The surface this nanobody covers on the anti-sigma factor antagonist from Bacillota is mostly helical. Leucine, isoleucine and valine side chains give it a hydrophobic character, broken by serine, threonine and lysine.

Target sequence: MSLEVSKKYQEEQNVWIIKPVGEVDIYTSEEFKTLLVQSIEEKKSDLIVDGENLDYIDSTGLGVLISALKKAKEYEKSISIINIKPSIKKLFELTSLNKVFTIKE

Starting nanobody: DVQLVESGGGLVQPGGSLRLSCAASGRISDDYTMGWFRQAPGKEREFIGAIILAVDNTYYALSEKGRFTISRDNSKNTLYLQMNSLRPEDTAVYYCAASTDILIPSPERVDYWGQGTLVTVSS

Computed backbone of the complex, before any changes:
């Protein structure tokens, strides 16, 4: 289980673009959570998670995204999820989190 | 050290409605997902639905959509299950559940259970 994350801040939109590569699970989730929360706190920004290279995420990983969303809401910001596999999109649908996050394919 | 106490069960006629309550005490926090399960005689414990407390987001088992609604009263740490258009096959012991896992349709993911409240749907 491995995870690498690249991030880029877009000043014009005040948004972080976060690109996880690999898997978000119980072994990688705490590191991912810290990165997301700190990035939001640093810029008090919206956040886009680009899942183009996200191979896997489980319920622990969804919990990380929820924690990040709570932080973003403290600054009246939001989180969008893009380019995720159908299997990952299904996980958002099963928990109805597609009502909470903006999901784009 | 989360404790869950269900109430509101009883006898109801087919087509009727009933609202179950689950009082949560102890160290319940926004980190929890709470939900409802039921167990009919001779059957396995069946997931009904859940609410992810951190975002106030509800989700349901596919089979129960439309008749059952989960809500809560944050000021009283109380979870509700509103059951409408009840049928005899809804007869079961209904259980409140709490877990730090947001995906709880499997009973194995539940950290805390209530004692259950019996709902009987019969003429």
């Amino acid at each position: 289980m491995s995870l690498e994350v690249s991030k880029k801040y877009q000043e014009e939109q005040n948004v972080w673009i976060i690109k996880p590569v690999g898997e978000v699970d119980i072994y990688t989730s705490e590191e991912f959570k810290t990165l997301l929360v700190q990035s939001i706190e640093e810029k008090k920004s919206d956040l886009i998670v680009d899942g183009e290279n996200l191979d896997y995420i489980d319920s622990t990983g969804l919990g990380v995204l929820i924690s990040a969303l709570k932080k973003a809401k403290e600054y009246e910001k939001s989180i969008s999820i893009i380019n995720i596999k159908p299997s990952i999109k299904k996980l958002f649908e099963l928990t109805s989190l597609n009502k909470v996050f903006t999901i784009k394919e | 050290d989360v404790q869950l106490v269900e109430s509101g069960g009883g006898l109801v006629q087919p087509g009727g409605s009933l609202r179950l309550s689950c009082a949560a005490s102890g160290r319940i926090s926004d980190d929890y997902t709470m939900g409802w399960f039921r167990q009919a005689p001779g059957k396995e414990r069946e997931f009904i639905g859940a609410i992810i407390l951190a975002v106030d987001n509800t989700y349901y088992a596919l089979s129960e959509k439309g008749r059952f609604t989960i809500s809560r009263d944050n000021s009283k740490n109380t979870l509700y299950l509103q059951m409408n258009s009840l049928r005899p096959e809804d007869t079961a012991v209904y259980y409140c559940a709490a877990s730090t896992d947001i995906l709880i349709p499997s009973p194995e993911r539940v950290d805390y259970w209530g004692q259950g409240t019996l709902v009987t749907v019969s003429s």

Numbering runs sequentially along each chain and follows no antibody scheme. All structures and effects described here come from computation, not from experiment.

At the start, the binder's CDR2 loop meets target K70, T95, S96, L97 and V100, while its CDR3 loop meets target S59, L62 and I66. Each step edits the binder and is judged against the best design so far.

## Step 1: Y59N

Y59, in CDR2, rests against target T95. If Y59N is made, binding is likely to be far poorer. No reliable bound arrangement emerges, which suggests that a short amide cannot replace the ring's broad packing surface.

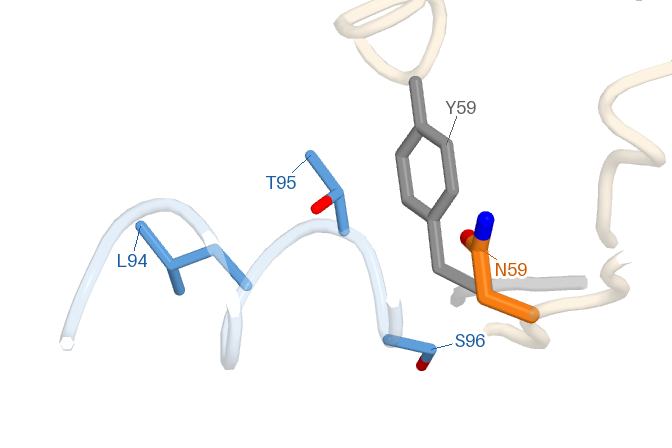
Y59N near target L94, T95 and S96, with the old side chain gray, the new one orange and target residues blue. In every panel, a dashed line is a polar contact in that particular model; some don't hold up in repeat predictions, and the text doesn't count them.

## Step 2: V55Y

V55, also in CDR2, touches target V100. The V55Y variant is predicted to leave the nanobody much less able to bind. The complex cannot be modelled with confidence; tyrosine may be too bulky for this site.

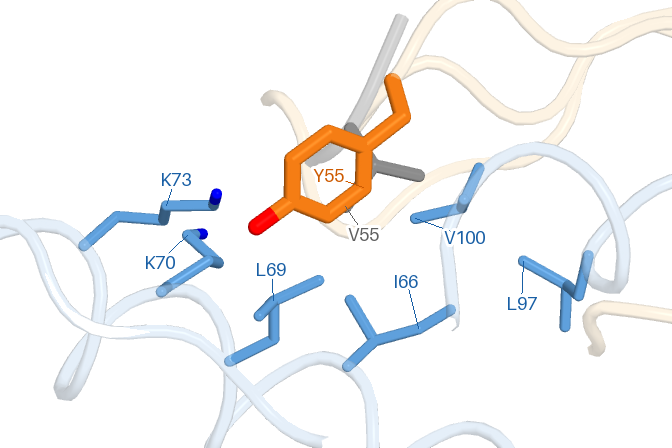
V55Y among target I66, L69, K70, K73, L97 and V100.

## Step 3: V55I and P105F

V55 lies against target V100, while P105, in CDR3, has no steady partner. Modelled with the target, the variant carrying V55I and P105F is seemingly a stronger binder, and both edits are kept.

I55 reaches target I66 and L69, and F105 covers target L94 and T95. Binder I52 gains target I66, although binder A54, N57 and I102 lose some packing. Added hydrophobic contact probably helps, but neither edit can be credited alone.

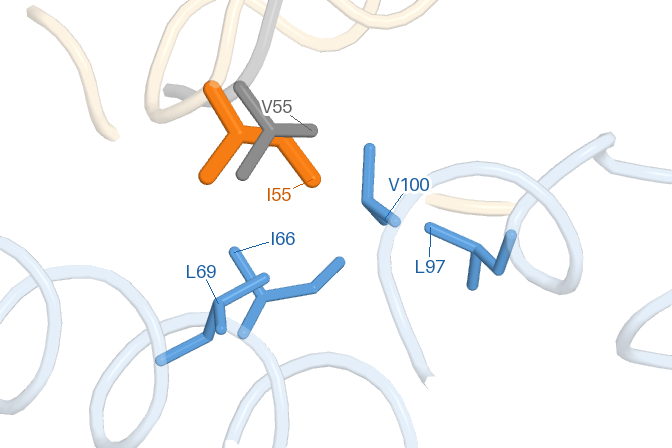
V55I beside target I66, L69, L97 and V100.

## Step 4: L103F

L103, in CDR3, leans on target S59. With L103F, binding is expected to be better, and the edit is carried forward.

The ring spans target D58, S59, L62, L91 and T95, apparently filling space that leucine leaves open. Binder I102 picks up target S59 and L62, and a backbone hydrogen bond joins binder T58 to target K99, while binder F105 leaves target L94.

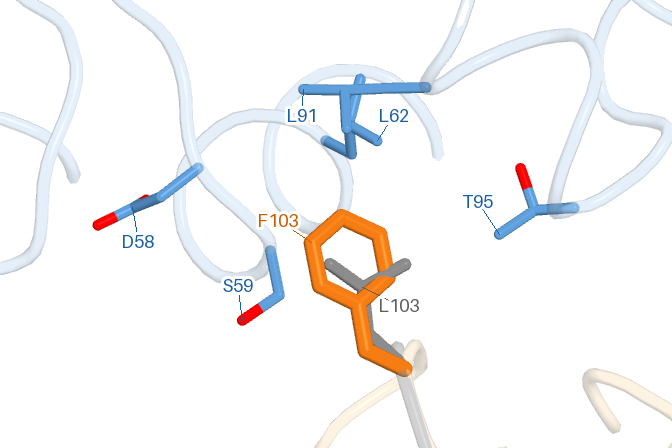
L103F among target D58, S59, L62, L91 and T95.

## Step 5: R109H

R109, in CDR3, only grazes target S59. R109H is predicted to leave the nanobody far less able to bind, so arginine stays. Histidine makes no consistent contact with the target, and the contacts do not explain so large a loss.

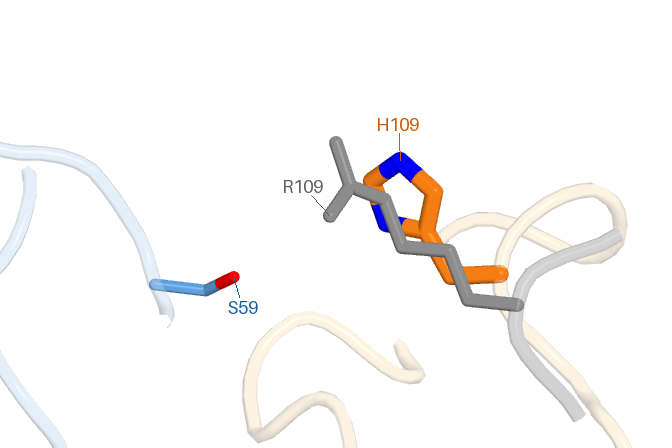
R109H and target S59.

## Step 6: F103H

Binder F103 lies across target D58, S59, L62, L91 and T95. In the modelled complex, the F103H variant appears a much weaker binder and is set aside.

Histidine retains only target S59 and T95. Its smaller, more polar ring probably suits the two target leucines poorly, so aromatic character alone seems insufficient.

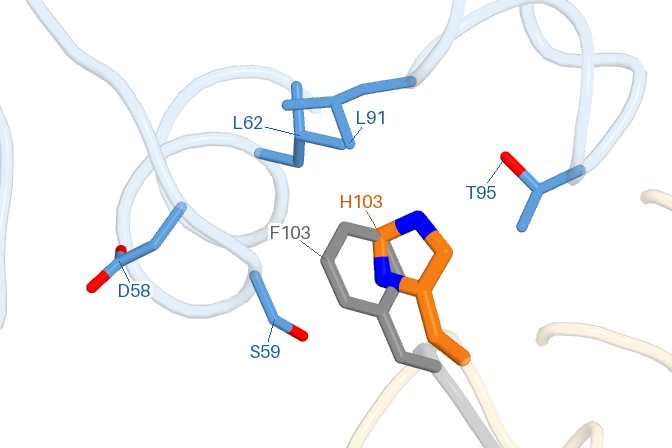
F103H among target D58, S59, L62, L91 and T95.

## Step 7: Y59W

Binder Y59 now touches target T95 and S96. If Y59W is made, binding is likely to be poorer, so tyrosine remains.

Tryptophan keeps both contacts and adds a hydrogen bond to the backbone of target L94, leaving the decline unexplained. Together with Y59N, this hints that a large ring is useful and that tyrosine is the closer fit.

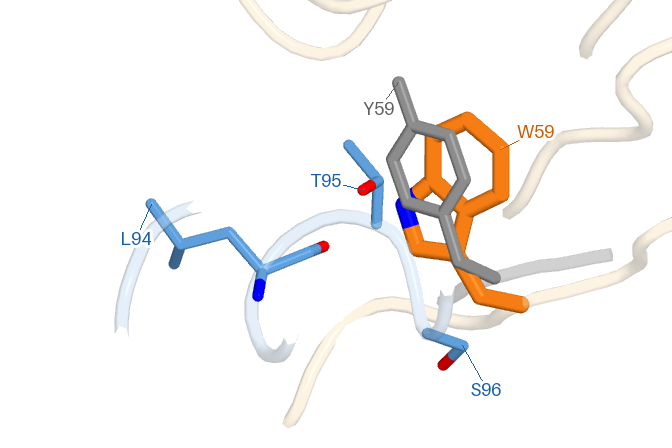
Y59W beside target L94, T95 and S96.

## Step 8: N57H

N57, in CDR2, hydrogen-bonds to the backbone of target T95 and S96. N57H is predicted to leave the nanobody better able to bind, and it joins the best design so far.

Histidine preserves those bonds and also presses against target S96, L97 and V100. Combining polar recognition with ring packing plausibly outweighs two lost contacts, binder I52 with target L97 and binder T58 with target K99.

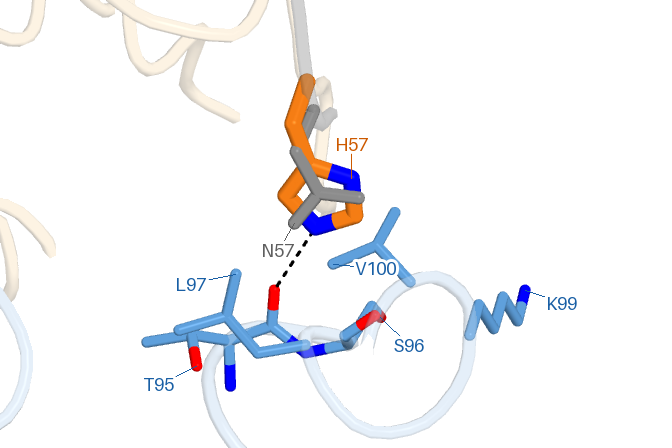
N57H beside target T95, S96, L97, K99 and V100.

## Step 9: I102V

I102, in CDR3, sits against target L62 and I66. The I102V variant, as modelled, is seemingly a weaker binder and is dropped.

Valine touches target S59 and I66 but misses L62, suggesting that isoleucine's extra carbon supplies useful reach along the helix.

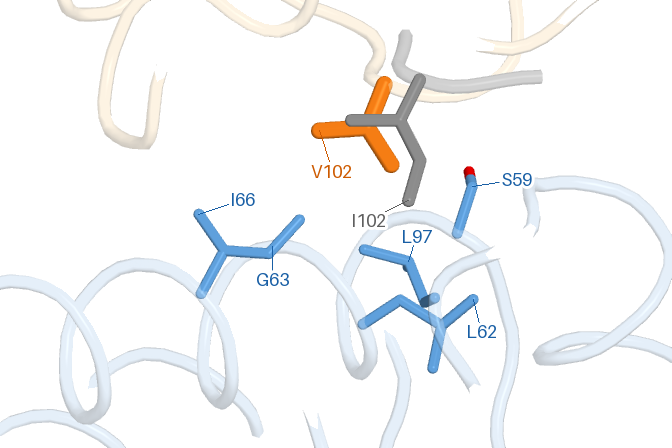
I102V near target S59, L62, G63, I66 and L97.

## Step 10: H57Y

Binder H57 bonds to the target backbone at T95 and S96 and contacts target S96, L97 and V100. With H57Y, binding is expected to be far poorer, and histidine is retained.

The nanobody finds no dependable placement. Tyrosine is longer and lacks ring nitrogens, so it may be unable to reproduce the backbone bonds.

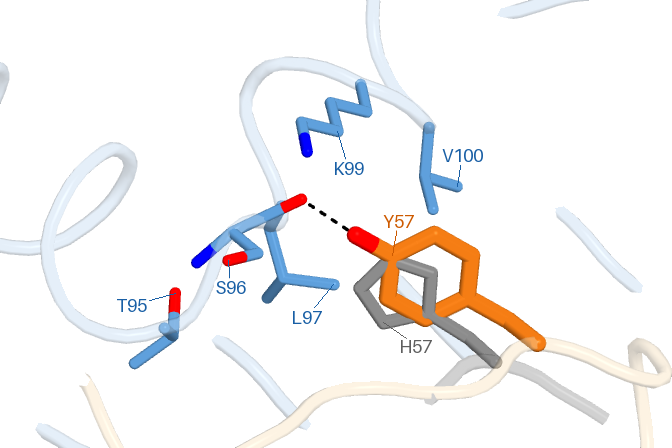
H57Y beside target T95, S96, L97, K99 and V100.

## Step 11: D101L

D101, in CDR3, forms a hydrogen bond with target S59. D101L is predicted to leave the nanobody much less able to bind and is not adopted.

Leucine merely rests on the serine. Binder I102 gains a backbone hydrogen bond to target S59 but loses target L62. Nonpolar contact seems a poor substitute for the carboxylate's bond.

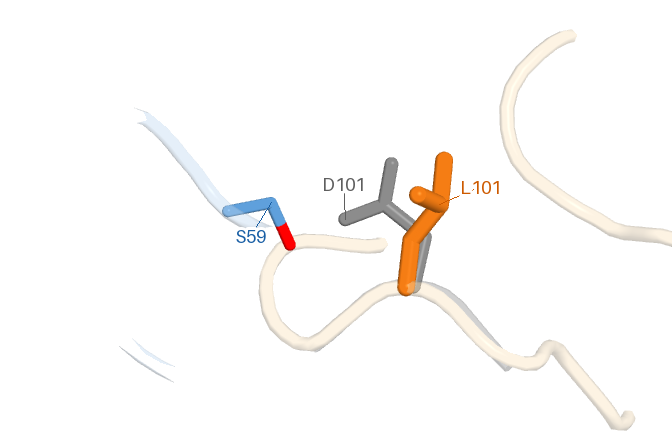
D101L and target S59.

## Step 12: H57S

Binder H57 engages target T95, S96, L97 and V100. Modelled in the complex, the H57S variant appears a weaker binder, so histidine again stays.

Serine only brushes target S96 and V100, although binder I52 regains target L97. Serine is polar, but probably too short to make the backbone bonds.

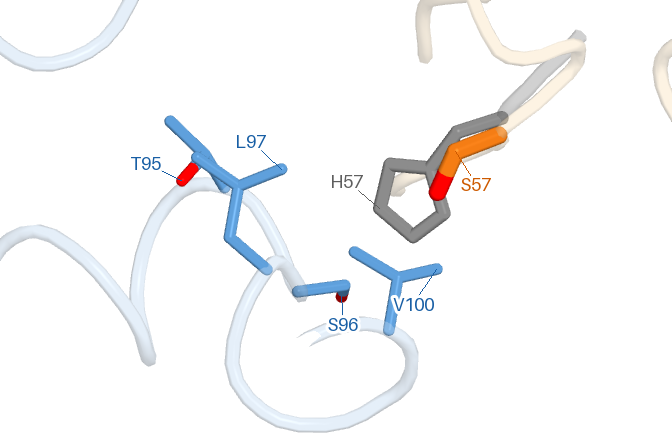
H57S beside target T95, S96, L97 and V100.

## Step 13: I55V and F103L

Binder I55 contacts target I66, L69 and K70, and binder F103 contacts target S59, L62, L91 and T95. If I55V and F103L restore the starting residues, binding is likely to be far poorer; neither is kept.

V55 holds the same partners, whereas L103 loses target L91 and T95. New contacts elsewhere, including the binder's own L62 with target L94, do not compensate. This pattern and step 4 point toward position 103, though the paired edits cannot be separated.

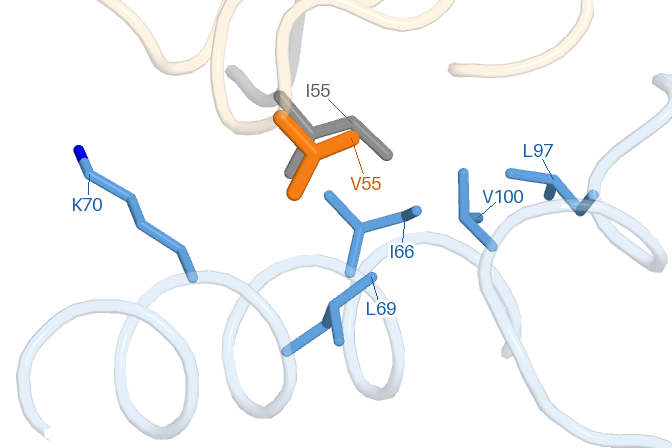
I55V near target I66, L69, K70, L97 and V100.

## Step 14: T58Y and D101H

T58, in CDR2, skims target S96, while binder D101 bonds to target S59. Together, T58Y and D101H are predicted to leave the nanobody far less able to bind, and both are discarded.

No convincing complex results. Losing the carboxylate is a plausible cause, but added bulk at position 58 may also matter.

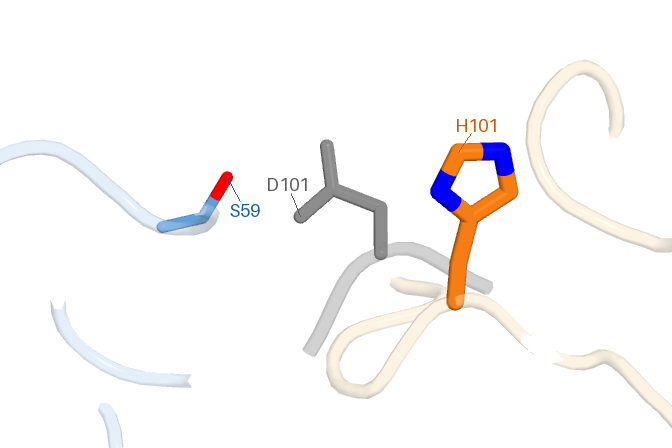
D101H and target S59.

## Step 15: I52Y

I52, in CDR2, touches target I66. The modelled I52Y variant is seemingly little different as a binder, and isoleucine stays.

Tyrosine keeps target I66, adds L97 and bonds to the backbone of T95. Binder H57, however, loses its own bond to that backbone and its packing against target S96 and L97. These and other shifts may roughly cancel.

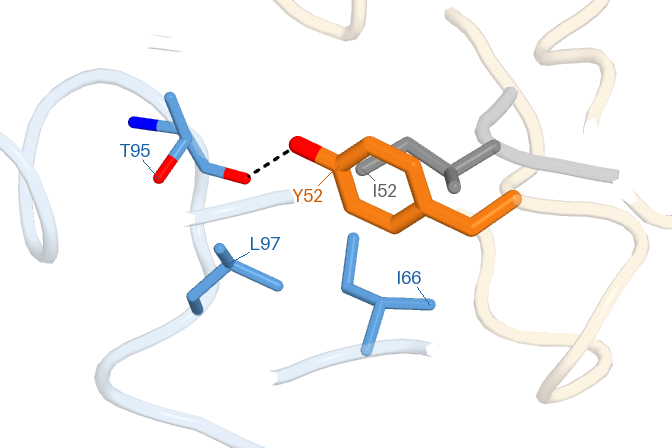
I52Y beside target I66, T95 and L97.

## Step 16: D101N

Binder D101 offers its carboxylate to target S59. With D101N, binding is expected to be far poorer, so aspartate remains.

Asparagine is nearly the same size, yet it loses the hydrogen bond and scarcely meets the serine. As the leucine and histidine variants also suggest, this position seems to need a negatively charged acceptor.

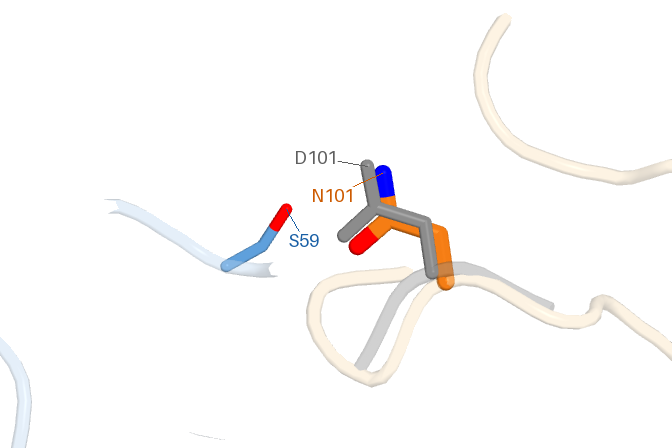
D101N and target S59.

## Step 17: D30W

D30, in CDR1, forms a salt bridge with target K70. D30W is predicted to leave the nanobody about as able to bind and is not taken up. Tryptophan lies against the same lysine, so packing may offset the lost charge pair.

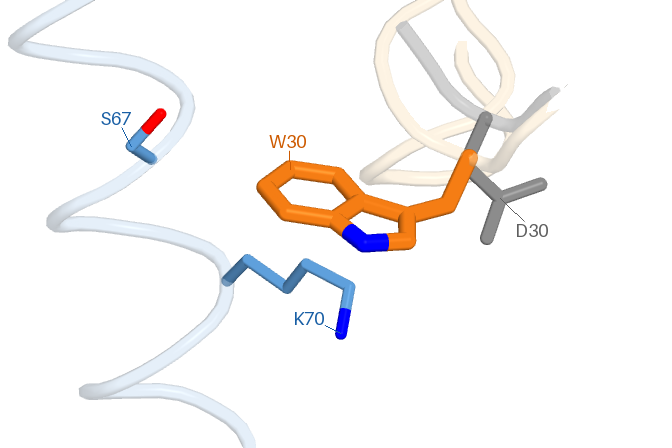
D30W near target S67 and K70.

## The resulting design

The best design overall carries V55I, N57H, L103F and P105F. It is predicted to bind far better than the starting nanobody, through a confidently modelled interface.

Final sequence: DVQLVESGGGLVQPGGSLRLSCAASGRISDDYTMGWFRQAPGKEREFIGAIILAIDHTYYALSEKGRFTISRDNSKNTLYLQMNSLRPEDTAVYYCAASTDIFIFSPERVDYWGQGTLVTVSS

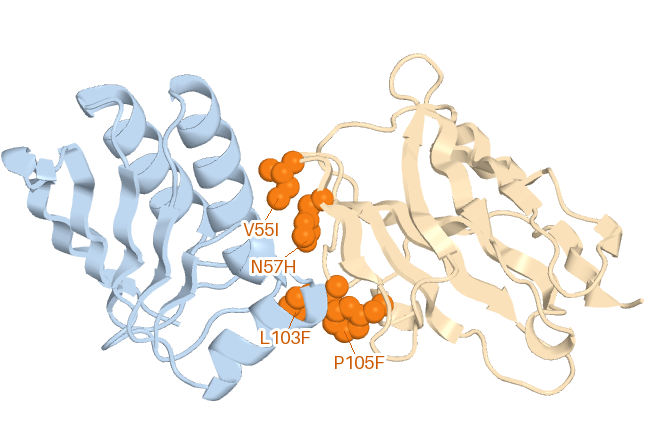
The final complex, with the target pale blue, the binder pale orange and side chains that differ from the start as orange spheres.

## What the target asks of a binder

The predictions favor hydrophobic packing supported by precise polar contacts. In CDR3, phenylalanine at 103 reaches target L62, L91 and T95, isoleucine at 102 spans target L62 and I66, and aspartate at 101 bonds to target S59. In CDR2, histidine at 57 combines packing with backbone hydrogen bonds, and tyrosine at 59 covers target T95. Binder I55 and F105 are favored as a pair, and R109 is worth keeping despite its faint contact. Binder positions 30 and 52 accept the aromatic residues tried, without clear gain.

The predictions disfavor neutral replacements at 101, smaller side chains at 102 and 103, tyrosine at 55 or 57, serine at 57, and asparagine or tryptophan at 59.